This site poses a problem of mixed chemistry. Hydrophobic and aromatic side chains on the target's strands lie among lysines, aspartates and asparagines, so a binder must cover greasy surface while accommodating the polar groups around it. The target is a polymer-forming cytoskeletal family protein from Borreliaceae, possibly a single domain of it, and the binder is a nanobody. All structures and binding effects here are model predictions, so experiments might show something different.

Target sequence: MPVNIVDSYKWDCKLDSSLTFRGKLKFEGTLYLDSSFEGEISSKGGVLFIGKNSKVITNVVICDTLIVEGILKGNVNAASKVYLNSGCKIYGDVKTKKIFINDNIIFDGKCEMIKSNEIVDLFSFTVSQIKDTLQ

Starting nanobody: DVQLVESGGGLVQPGGSLRLSCAASGDIRRINDMGWYRQAPGKQRELVATIISKRFIYYADSVKGRFTISRDNAKNTVYLQMNSLRPEDTAVYYCNAETSYSSFSTLEYWGQGTLVTVSS

Backbone model:
């Protein structure tokens, strides 16, 4: 696979272990989480990347931008954007301004879109193991 | 006041390659995200690839493995290398940049677009 530009930058913080981390995690800047985590994750204005080897169990993730490749059980409050990359599984509600959804994802929850002057479109997905299509 | 200048579009045959460039100028220090969208005739504009917070890369599944996004920080230029092009890649490709103006607002900038046509 071609080397992408991300390899030329340092993460502000990276958690990458076969161990499960538990507790309350507050961060600023960017966080790459590629391990299992149980608890609370919050950042005012931060970017959270949940890697494909992560399983995150939380009541809510609070951040500005969320990128998911792994498994997230819990709700999301992302002030700006959510990116659901192929293979991710989300069990919980998502509140954000913009959402970008790839194929082959599982999303079991409601999506509430935040707009300053417009009616927010609400939709929900019922989860099954869907390999090729997002509804 | 950010200006985005795209280049590199054209006509190619299926299986061919193109490299798009987008040079950013002006007040570029606040740019966090840069990437490429495309709009085929009769379709909504869709995200192709983006570099998020200067660090994370997202690709639409339709282009994974065929397209590569990269950035030259010294030139504030974002590239999209497009390989194994298919007729369904035919679209106007737009450069997009977003700034972190405040926790309540984001400024979005768009290029004029560059046409990519993939046909025999």
């Amino acid at each position: 696979m071609p080397v992408n530009i991300v390899d030329s930058y340092k993460w502000d913080c990276k958690l990458d272990s076969s161990l499960t981390f538990r507790g309350k995690l507050k961060f600023e800047g960017t966080l790459y989480l590629d391990s299992s985590f149980e608890g609370e994750i919050s950042s005012k204005g931060g970017v959270l990347f949940i890697g494909k080897n992560s399983k995150v169990i939380t009541n809510v993730v609070i951040c500005d931008t969320l990128i998911v490749e792994g498994i997230l059980k819990g709700n999301v409050n992302a002030a700006s954007k959510v990116y659901l990359n192929s293979g991710c599984k989300i069990y919980g509600d998502v509140k954000t301004k913009k959402i970008f959804i790839n194929d082959n994802i599982i999303f079991d929850g409601k999506c509430e879109m935040i707009k300053s002057n417009e009616i927010v479109d609400l939709f929900s997905f019922t989860v099954s193991q869907i390999k090729d299509t997002l509804q | 006041d950010v200006q985005l200048v795209e280049s590199g579009g054209g006509l190619v045959q299926p299986g061919g390659s193109l490299r798009l460039s987008c040079a950013a100028s002006g007040d570029i220090r606040r740019i966090n995200d840069m990437g490429w969208y495309r709009q085929a005739p009769g379709k909504q504009r869709e995200l192709v690839a983006t570099i998020i917070s200067k660090r994370f890369i997202y690709y639409a599944d339709s282009v994974k493995g065929r397209f590569t996004i990269s950035r030259d920080n010294a030139k504030n230029t974002v590239y999209l290398q497009m390989n194994s092009l298919r007729p369904e890649d035919t679209a106007v490709y737009y450069c997009n940049a977003e700034t972190s103006y405040s926790s309540f607002s984001t400024l979005e900038y768009w290029g004029q677009g560059t046409l990519v046509t993939v046909s025999s």

Residues are numbered sequentially along each chain, without an antibody numbering scheme. Every mutation is in the binder, and each variant is built on the running best and compared with it.

At the start, the binder's CDR2 loop lies against target W11, I67 and Y83, and its framework meets target F100 and N102. Binder D33, E98 and E108 form salt bridges with target K81 and K98.

## Variant 1

Problem: Describe the change in predicted affinity resulting from S100K, in CDR3.

Solution: Predicted affinity rises. The serine has no stable contact with the target, whereas the lysine forms a salt bridge with target D64, and the pose shifts. A long, positive side chain probably helps by reaching a carboxylate that serine cannot. This variant becomes the running best.

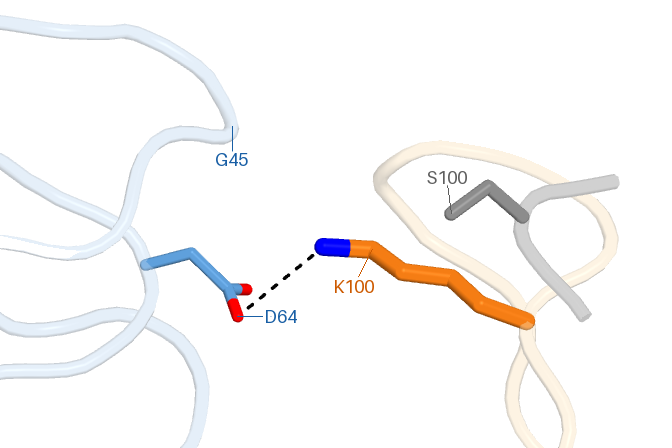
S100K near target G45 and D64, with the old side chain in gray, the new one in orange and target residues in blue. These views use one predicted model apiece and draw its polar contacts as dashes; the text counts only contacts that most of the models share.

## Variant 2

Problem: Is L107I, in CDR3, a neutral change for predicted binding?

Solution: Yes, essentially neutral. The pose shifts, but neither side chain makes lasting contact with the target, so exchanging these isomers seems to matter little. The running best keeps L107.

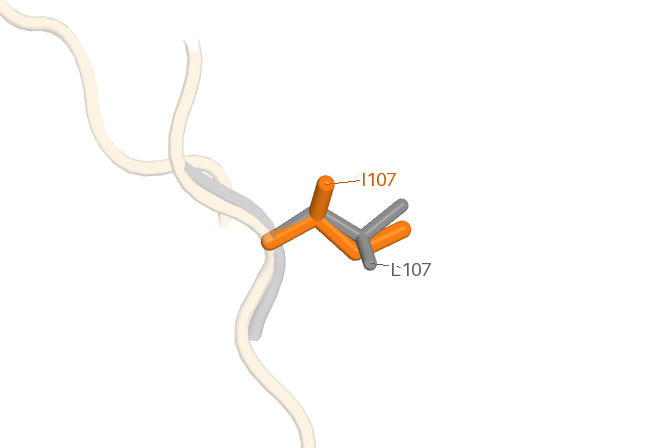
L107I, with the old binder laid onto the new pose and no target residue close enough to draw.

## Variant 3

Problem: Is predicted binding gained or reduced with I52L and Y58D in CDR2, plus L107V?

Solution: Greatly reduced, and the variant cannot be placed reliably on the target. In the running best, binder I52 rests against target I67 and Y83. Binder Y58 lies against target Y83, N85, F100 and N102, also hydrogen bonding to N102, while binder L107 has no regular partner. Replacing a broad ring with a small, charged aspartate is a plausible cause, though the mutations are not separated. None is kept.

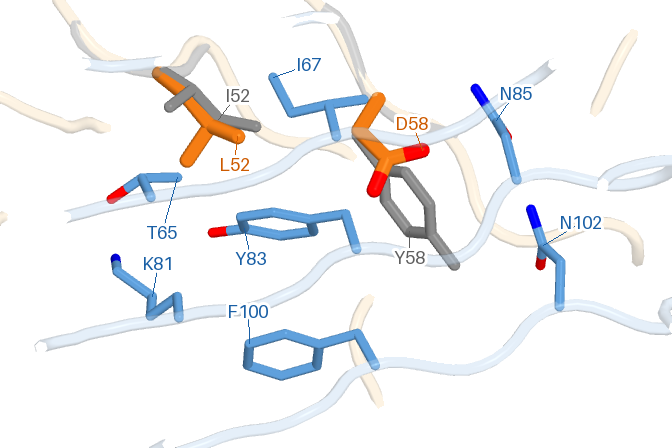
Y58D and I52L, laid onto the earlier pose, near target I67, Y83, N85, F100 and N102.

## Variant 4

Problem: Suppose someone swaps in F56R in CDR2, with Y101K and F104M in CDR3. Is that a predicted upgrade?

Solution: No, a large downgrade, with no dependable pose. Binder F56 covers a mostly hydrophobic patch of target W11, T30, V47, F49 and I67, whereas binder Y101 and F104 have no persistent contacts. Arginine's charge may be costly to bury in that patch, but the other mutations could contribute. The running best stands.

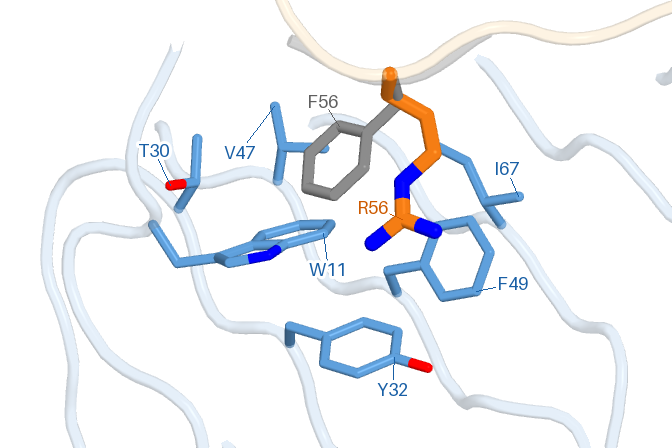
F56R, laid onto the earlier pose, near target W11, T30, V47, F49 and I67.

## Variant 5

Problem: With R55Y, F56Q and Y58Q, all in CDR2, would the binder be expected to hold the target more firmly?

Solution: No, far less firmly, and its placement is uncertain. Binder R55 normally touches target Y9 and T30, hydrogen bonds to the K10 backbone and pairs with D12. The variant removes that charge and replaces two packing rings with polar amides. Lost hydrophobic cover is a reasonable guess at the cause. All three mutations are dropped.

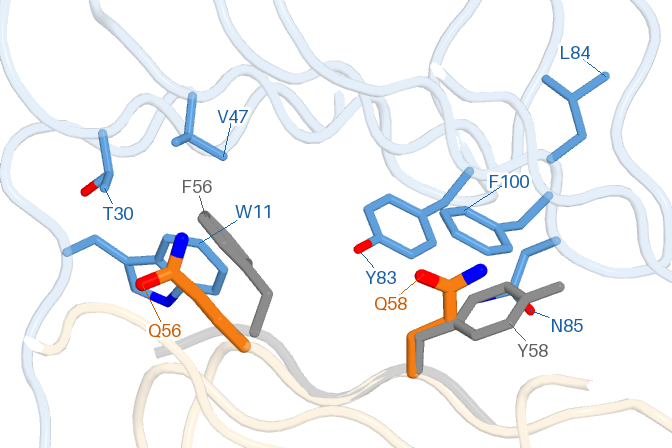
Y58Q and F56Q, laid onto the earlier pose, near target W11, V47, Y83, N85 and F100.

## Variant 6

Problem: How does predicted affinity change with F56I, I57P and Y58W, in CDR2?

Solution: It rises. Binder I56 keeps the phenylalanine's contacts with target W11, T30, V47 and I67, though not F49. At binder position 57, proline meets target I5 and Y9, where isoleucine met V6. Binder W58 lies against target Y83 and N102 and hydrogen bonds to N85, where tyrosine bonded to N102.

The pose shifts, with binder K100 gaining a hydrogen bond to target S80 and binder L47 leaving target Y83. Preserving hydrophobic character may be why these swaps are tolerated, but the gain belongs to the set. All three enter the running best.

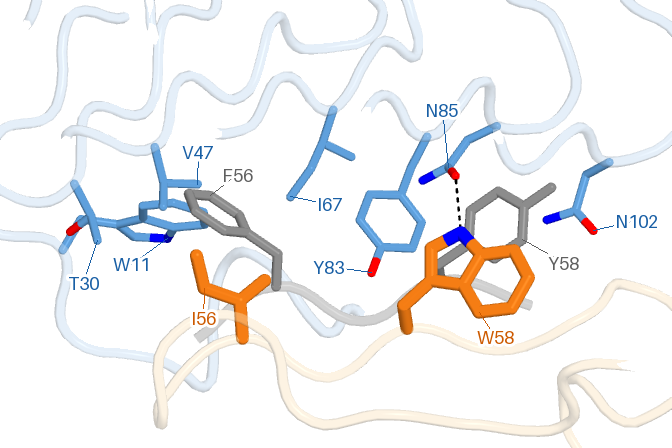
F56I and Y58W near target W11, V47, I67, Y83, N85 and N102.

## Variant 7

Problem: Is I56Q neutral as far as predicted binding goes?

Solution: No, it is highly detrimental, and no convincing pose emerges. This single mutation puts a polar amide where isoleucine lay against target W11, T30, V47 and I67. Phenylalanine and isoleucine both appear in favored designs, while arginine and glutamine do not, suggesting that this patch needs a nonpolar partner. Binder I56 stays.

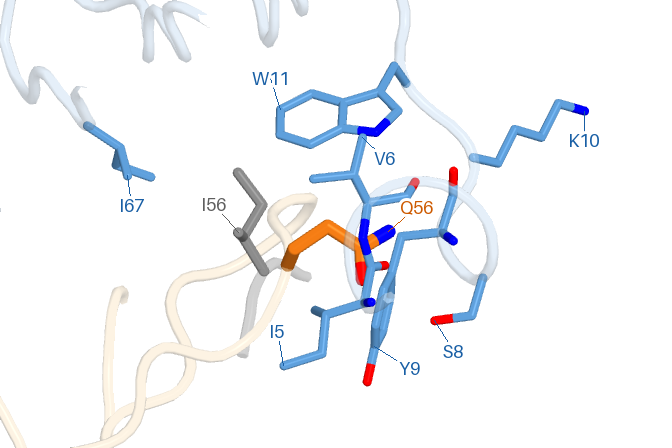
I56Q, laid onto the earlier pose, near target Y9, K10, W11 and I67.

## Variant 8

Problem: Does I52Y gain or reduce predicted binding?

Solution: It reduces it sharply, leaving the pose in doubt. Binder I52 sits against target I67 and Y83, and tyrosine may be too bulky for that space. The leucine tried earlier came with other mutations, so it cannot show whether a subtler swap is tolerated. Isoleucine is retained.

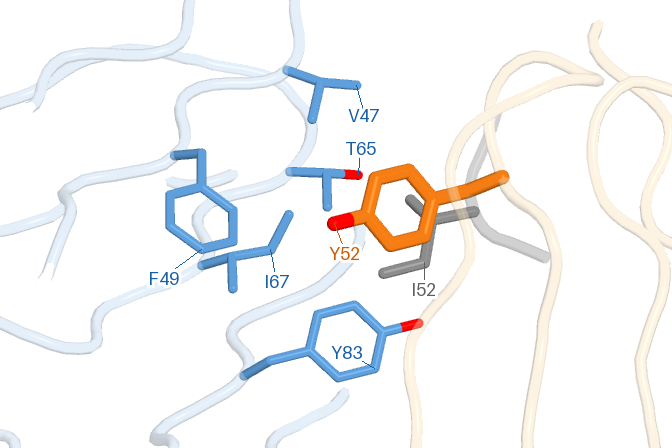
I52Y near target V47, F49, T65, I67 and Y83.

## Variant 9

Problem: Suppose R55D is swapped in. Would that be an upgrade for predicted binding?

Solution: No, more of a wash. The arginine's salt bridge with target D12 and hydrogen bond to the K10 backbone disappear, and aspartate only grazes target Y9. Binder I56 also loses touch with target V47. These contacts apparently add little net strength, perhaps because water competes well for exposed polar groups. The running best keeps R55.

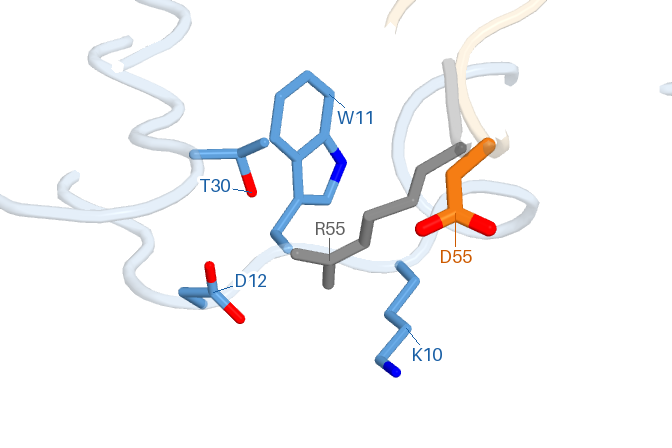
R55D near target K10, W11, D12 and T30.

## Variant 10

Problem: Given F104G and S105D, in CDR3, would the modelled grip be firmer?

Solution: Yes, firmer. Beforehand, the backbone of binder F104 hydrogen bonds to target N117, and binder S105 to target D121. In the shifted pose, the glycine just brushes target K97 and the aspartate has no stable partner. The contacts do not explain the gain, although glycine may let the loop settle differently. Both mutations are carried forward.

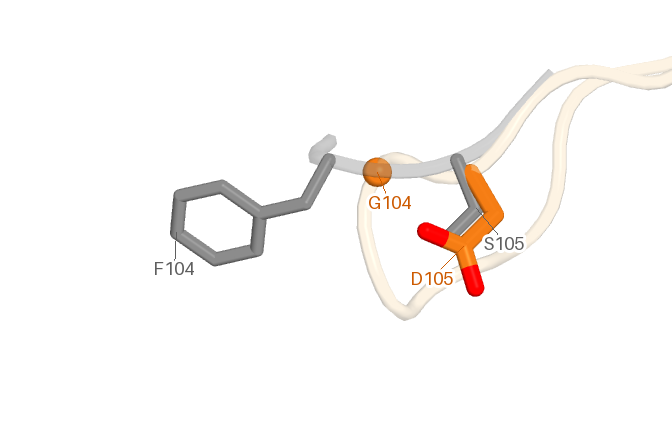
F104G and S105D, with the old binder laid onto the new pose and no target residue near enough to draw.

## Variant 11

Problem: Describe the effect of W58I and K100H on predicted affinity.

Solution: It falls steeply. Binder W58 lies against target Y83 and F100 and hydrogen bonds to N85, whereas isoleucine meets I67 and Y83 and cannot make that bond. Binder K100 pairs with target D64 and bonds to S80, but the shorter, mostly uncharged histidine hardly reaches D64. The pose shifts, and either loss could matter. Neither mutation is adopted.

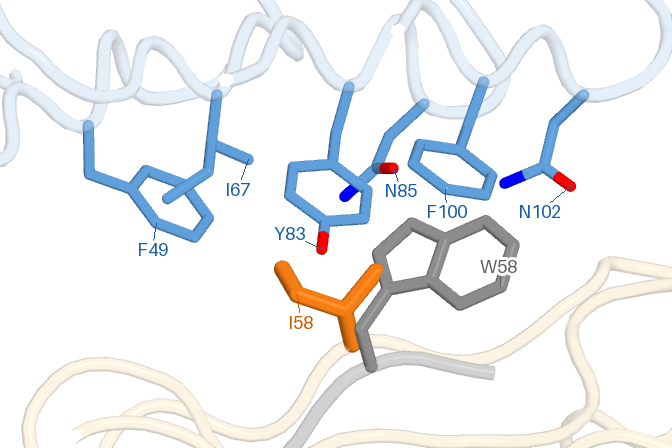
W58I near target I67, Y83, N85, F100 and N102.

## Variant 12

Problem: Are R55M, E98I and G104S, taken together, predicted to be neutral?

Solution: No, they are very detrimental. As the pose shifts, binder M55 settles against target Y9 and T30, where arginine now only skims T30. Binder S104 makes a backbone hydrogen bond to target K97, which glycine merely brushed. However, binder E98 in CDR3 bridges target K81 and K98, and isoleucine has only faint contact with that K98. Depriving two lysines of a countercharge is the likeliest cost, though it is not isolated. The running best is unchanged.

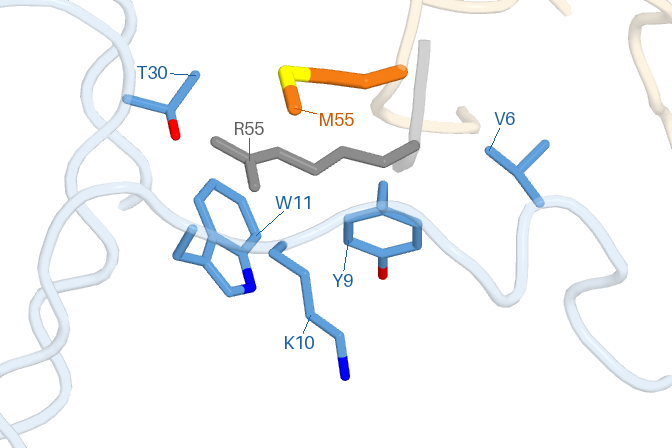
R55M near target V6, Y9, K10, W11 and T30.

## Variant 13

Problem: Is predicted binding gained or reduced with D33L, in CDR1, and R55K?

Solution: Reduced. Binder K55 pairs with target D12 and both touches and hydrogen bonds to T30, improving on arginine's glancing contact. Binder L33 still lies against target K81 but cannot form the aspartate's salt bridge. Since position 55 tolerates even a charge reversal, the lost bridge is the stronger suspect. Both mutations are set aside.

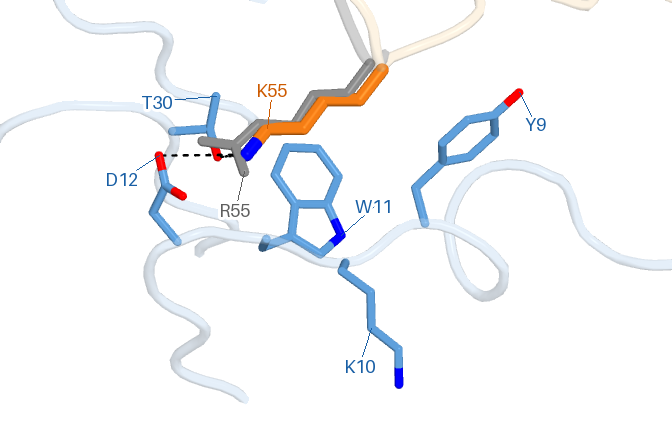
R55K, with the old binder laid onto the new pose, near target Y9, K10, D12 and T30.

## Variant 14

Problem: Suppose Y59I goes into CDR2 and E108H into CDR3. Is an upgrade predicted?

Solution: No, a severe downgrade. Binder Y59 makes a backbone hydrogen bond to target N102, while isoleucine only grazes target I5 and N102. Binder E108's salt bridge with target K98 dwindles to a slight touch from histidine. Binder R55 regains its bond to the target K10 backbone, but this apparently cannot offset the losses. The running best stands.

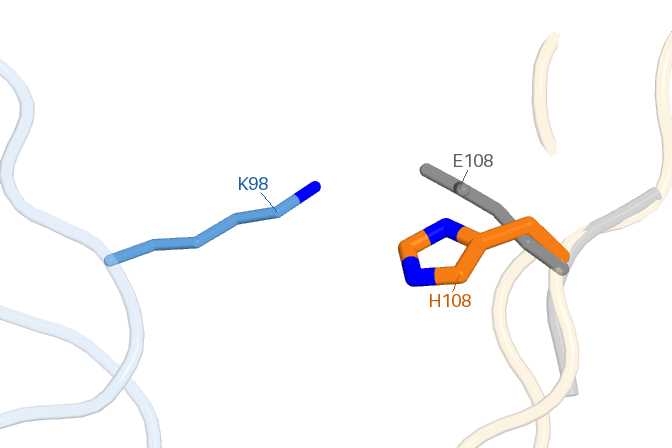
E108H beside target K98, with the old binder laid onto the new pose.

## Variant 15

Problem: With S103P in CDR3, would the binder be predicted to hold on more firmly?

Solution: Yes, more firmly. Serine has no lasting contact, while proline nestles against target K44 and G45. The pose shifts, and the backbone of binder G104 gains hydrogen bonds to target D64, S80 and K97. Proline restricts backbone rotation, so it may hold its neighbor in position for these bonds. This variant becomes the running best.

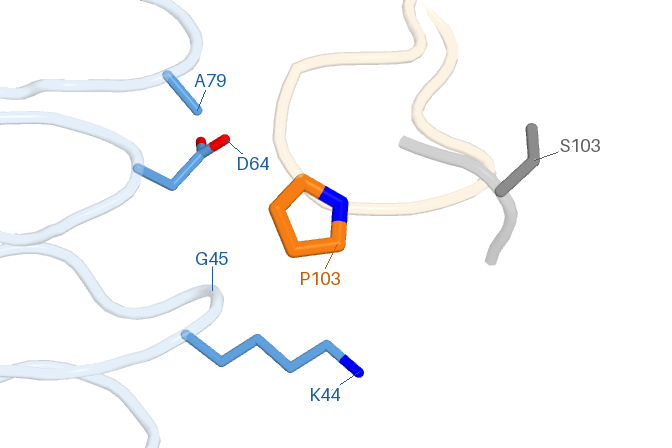
S103P, with the old binder laid onto the new pose, near target K44, G45, D64 and A79.

## Variant 16

Problem: What happens to predicted affinity with S53A, in CDR2?

Solution: It holds roughly steady. Serine lightly touches target T30 and V47, and alanine just V47, so the hydroxyl seems to contribute little. The running best keeps S53.

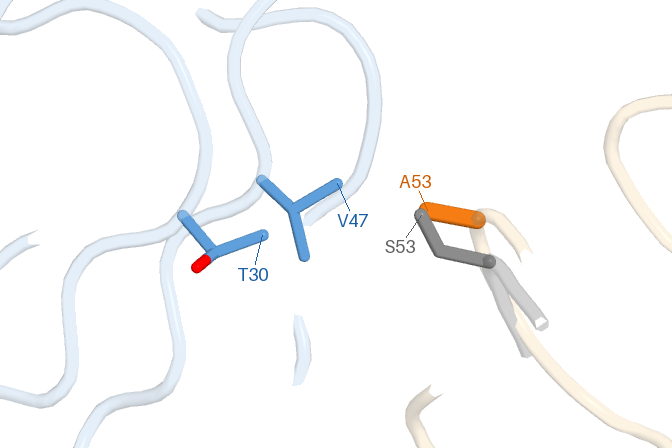
S53A near target T30 and V47.

## Variant 17

Problem: Is W58T a neutral change for predicted binding?

Solution: No, it is strongly detrimental. Like tryptophan, threonine touches target Y83 and hydrogen bonds to N85, and binder I52 and I56 even gain contact with target V47. Binder D61, in the framework, loses a hydrogen bond to target N102. These changes hardly explain so large a drop. Threonine probably buries much less surface, which fits the poor showing of variants with aspartate, glutamine or isoleucine here. Binder W58 stays.

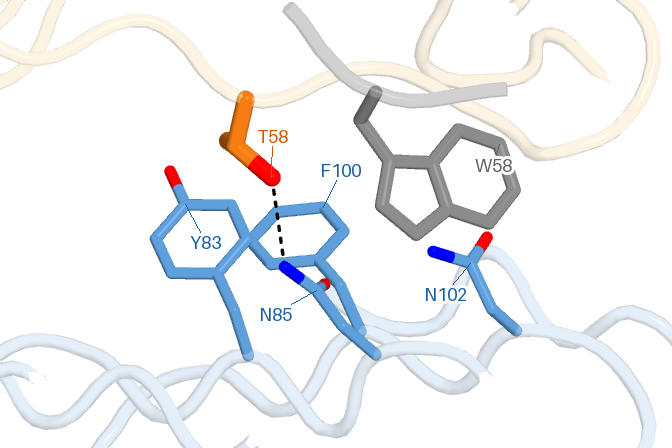
W58T near target Y83, N85, F100 and N102.

## What this target wants

The overall best is variant 15, carrying F56I, I57P, Y58W, S100K, S103P, F104G and S105D. It is predicted to bind far better than the starting nanobody, and its interface is modelled with confidence.

Final sequence: DVQLVESGGGLVQPGGSLRLSCAASGDIRRINDMGWYRQAPGKQRELVATIISKRIPWYADSVKGRFTISRDNAKNTVYLQMNSLRPEDTAVYYCNAETKYSPGDTLEYWGQGTLVTVSS

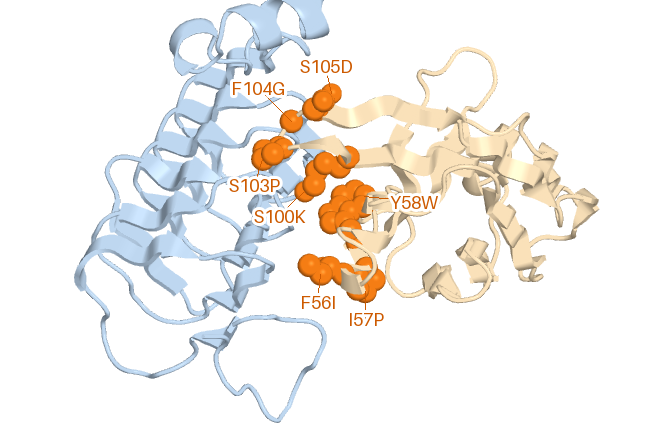
The final complex, with the target in pale blue, the binder in pale orange and side chains that differ from the start as orange spheres.

The predictions favor a hydrophobic center in the binder's CDR2: isoleucine at 52 against target I67 and Y83, a nonpolar side chain at 56 against target W11, and a large aromatic at 58 against target Y83. Nearby, binder Y59 and D61 hydrogen bond to target N102.

Around that center, they favor complementary charges. Binder D33, E98 and E108 pair with target K81 and K98, although these acids were only ever replaced alongside other mutations. In CDR3, binder K100 pairs with target D64, and binder P103 followed by G104 brings the backbone against target D64, S80 and K97. Binder positions 53, 55 and 107 look more forgiving.

The predictions argue against polar or charged side chains at binder position 56, extra bulk at 52, smaller side chains at 58, and removing the acids that face the target's lysines.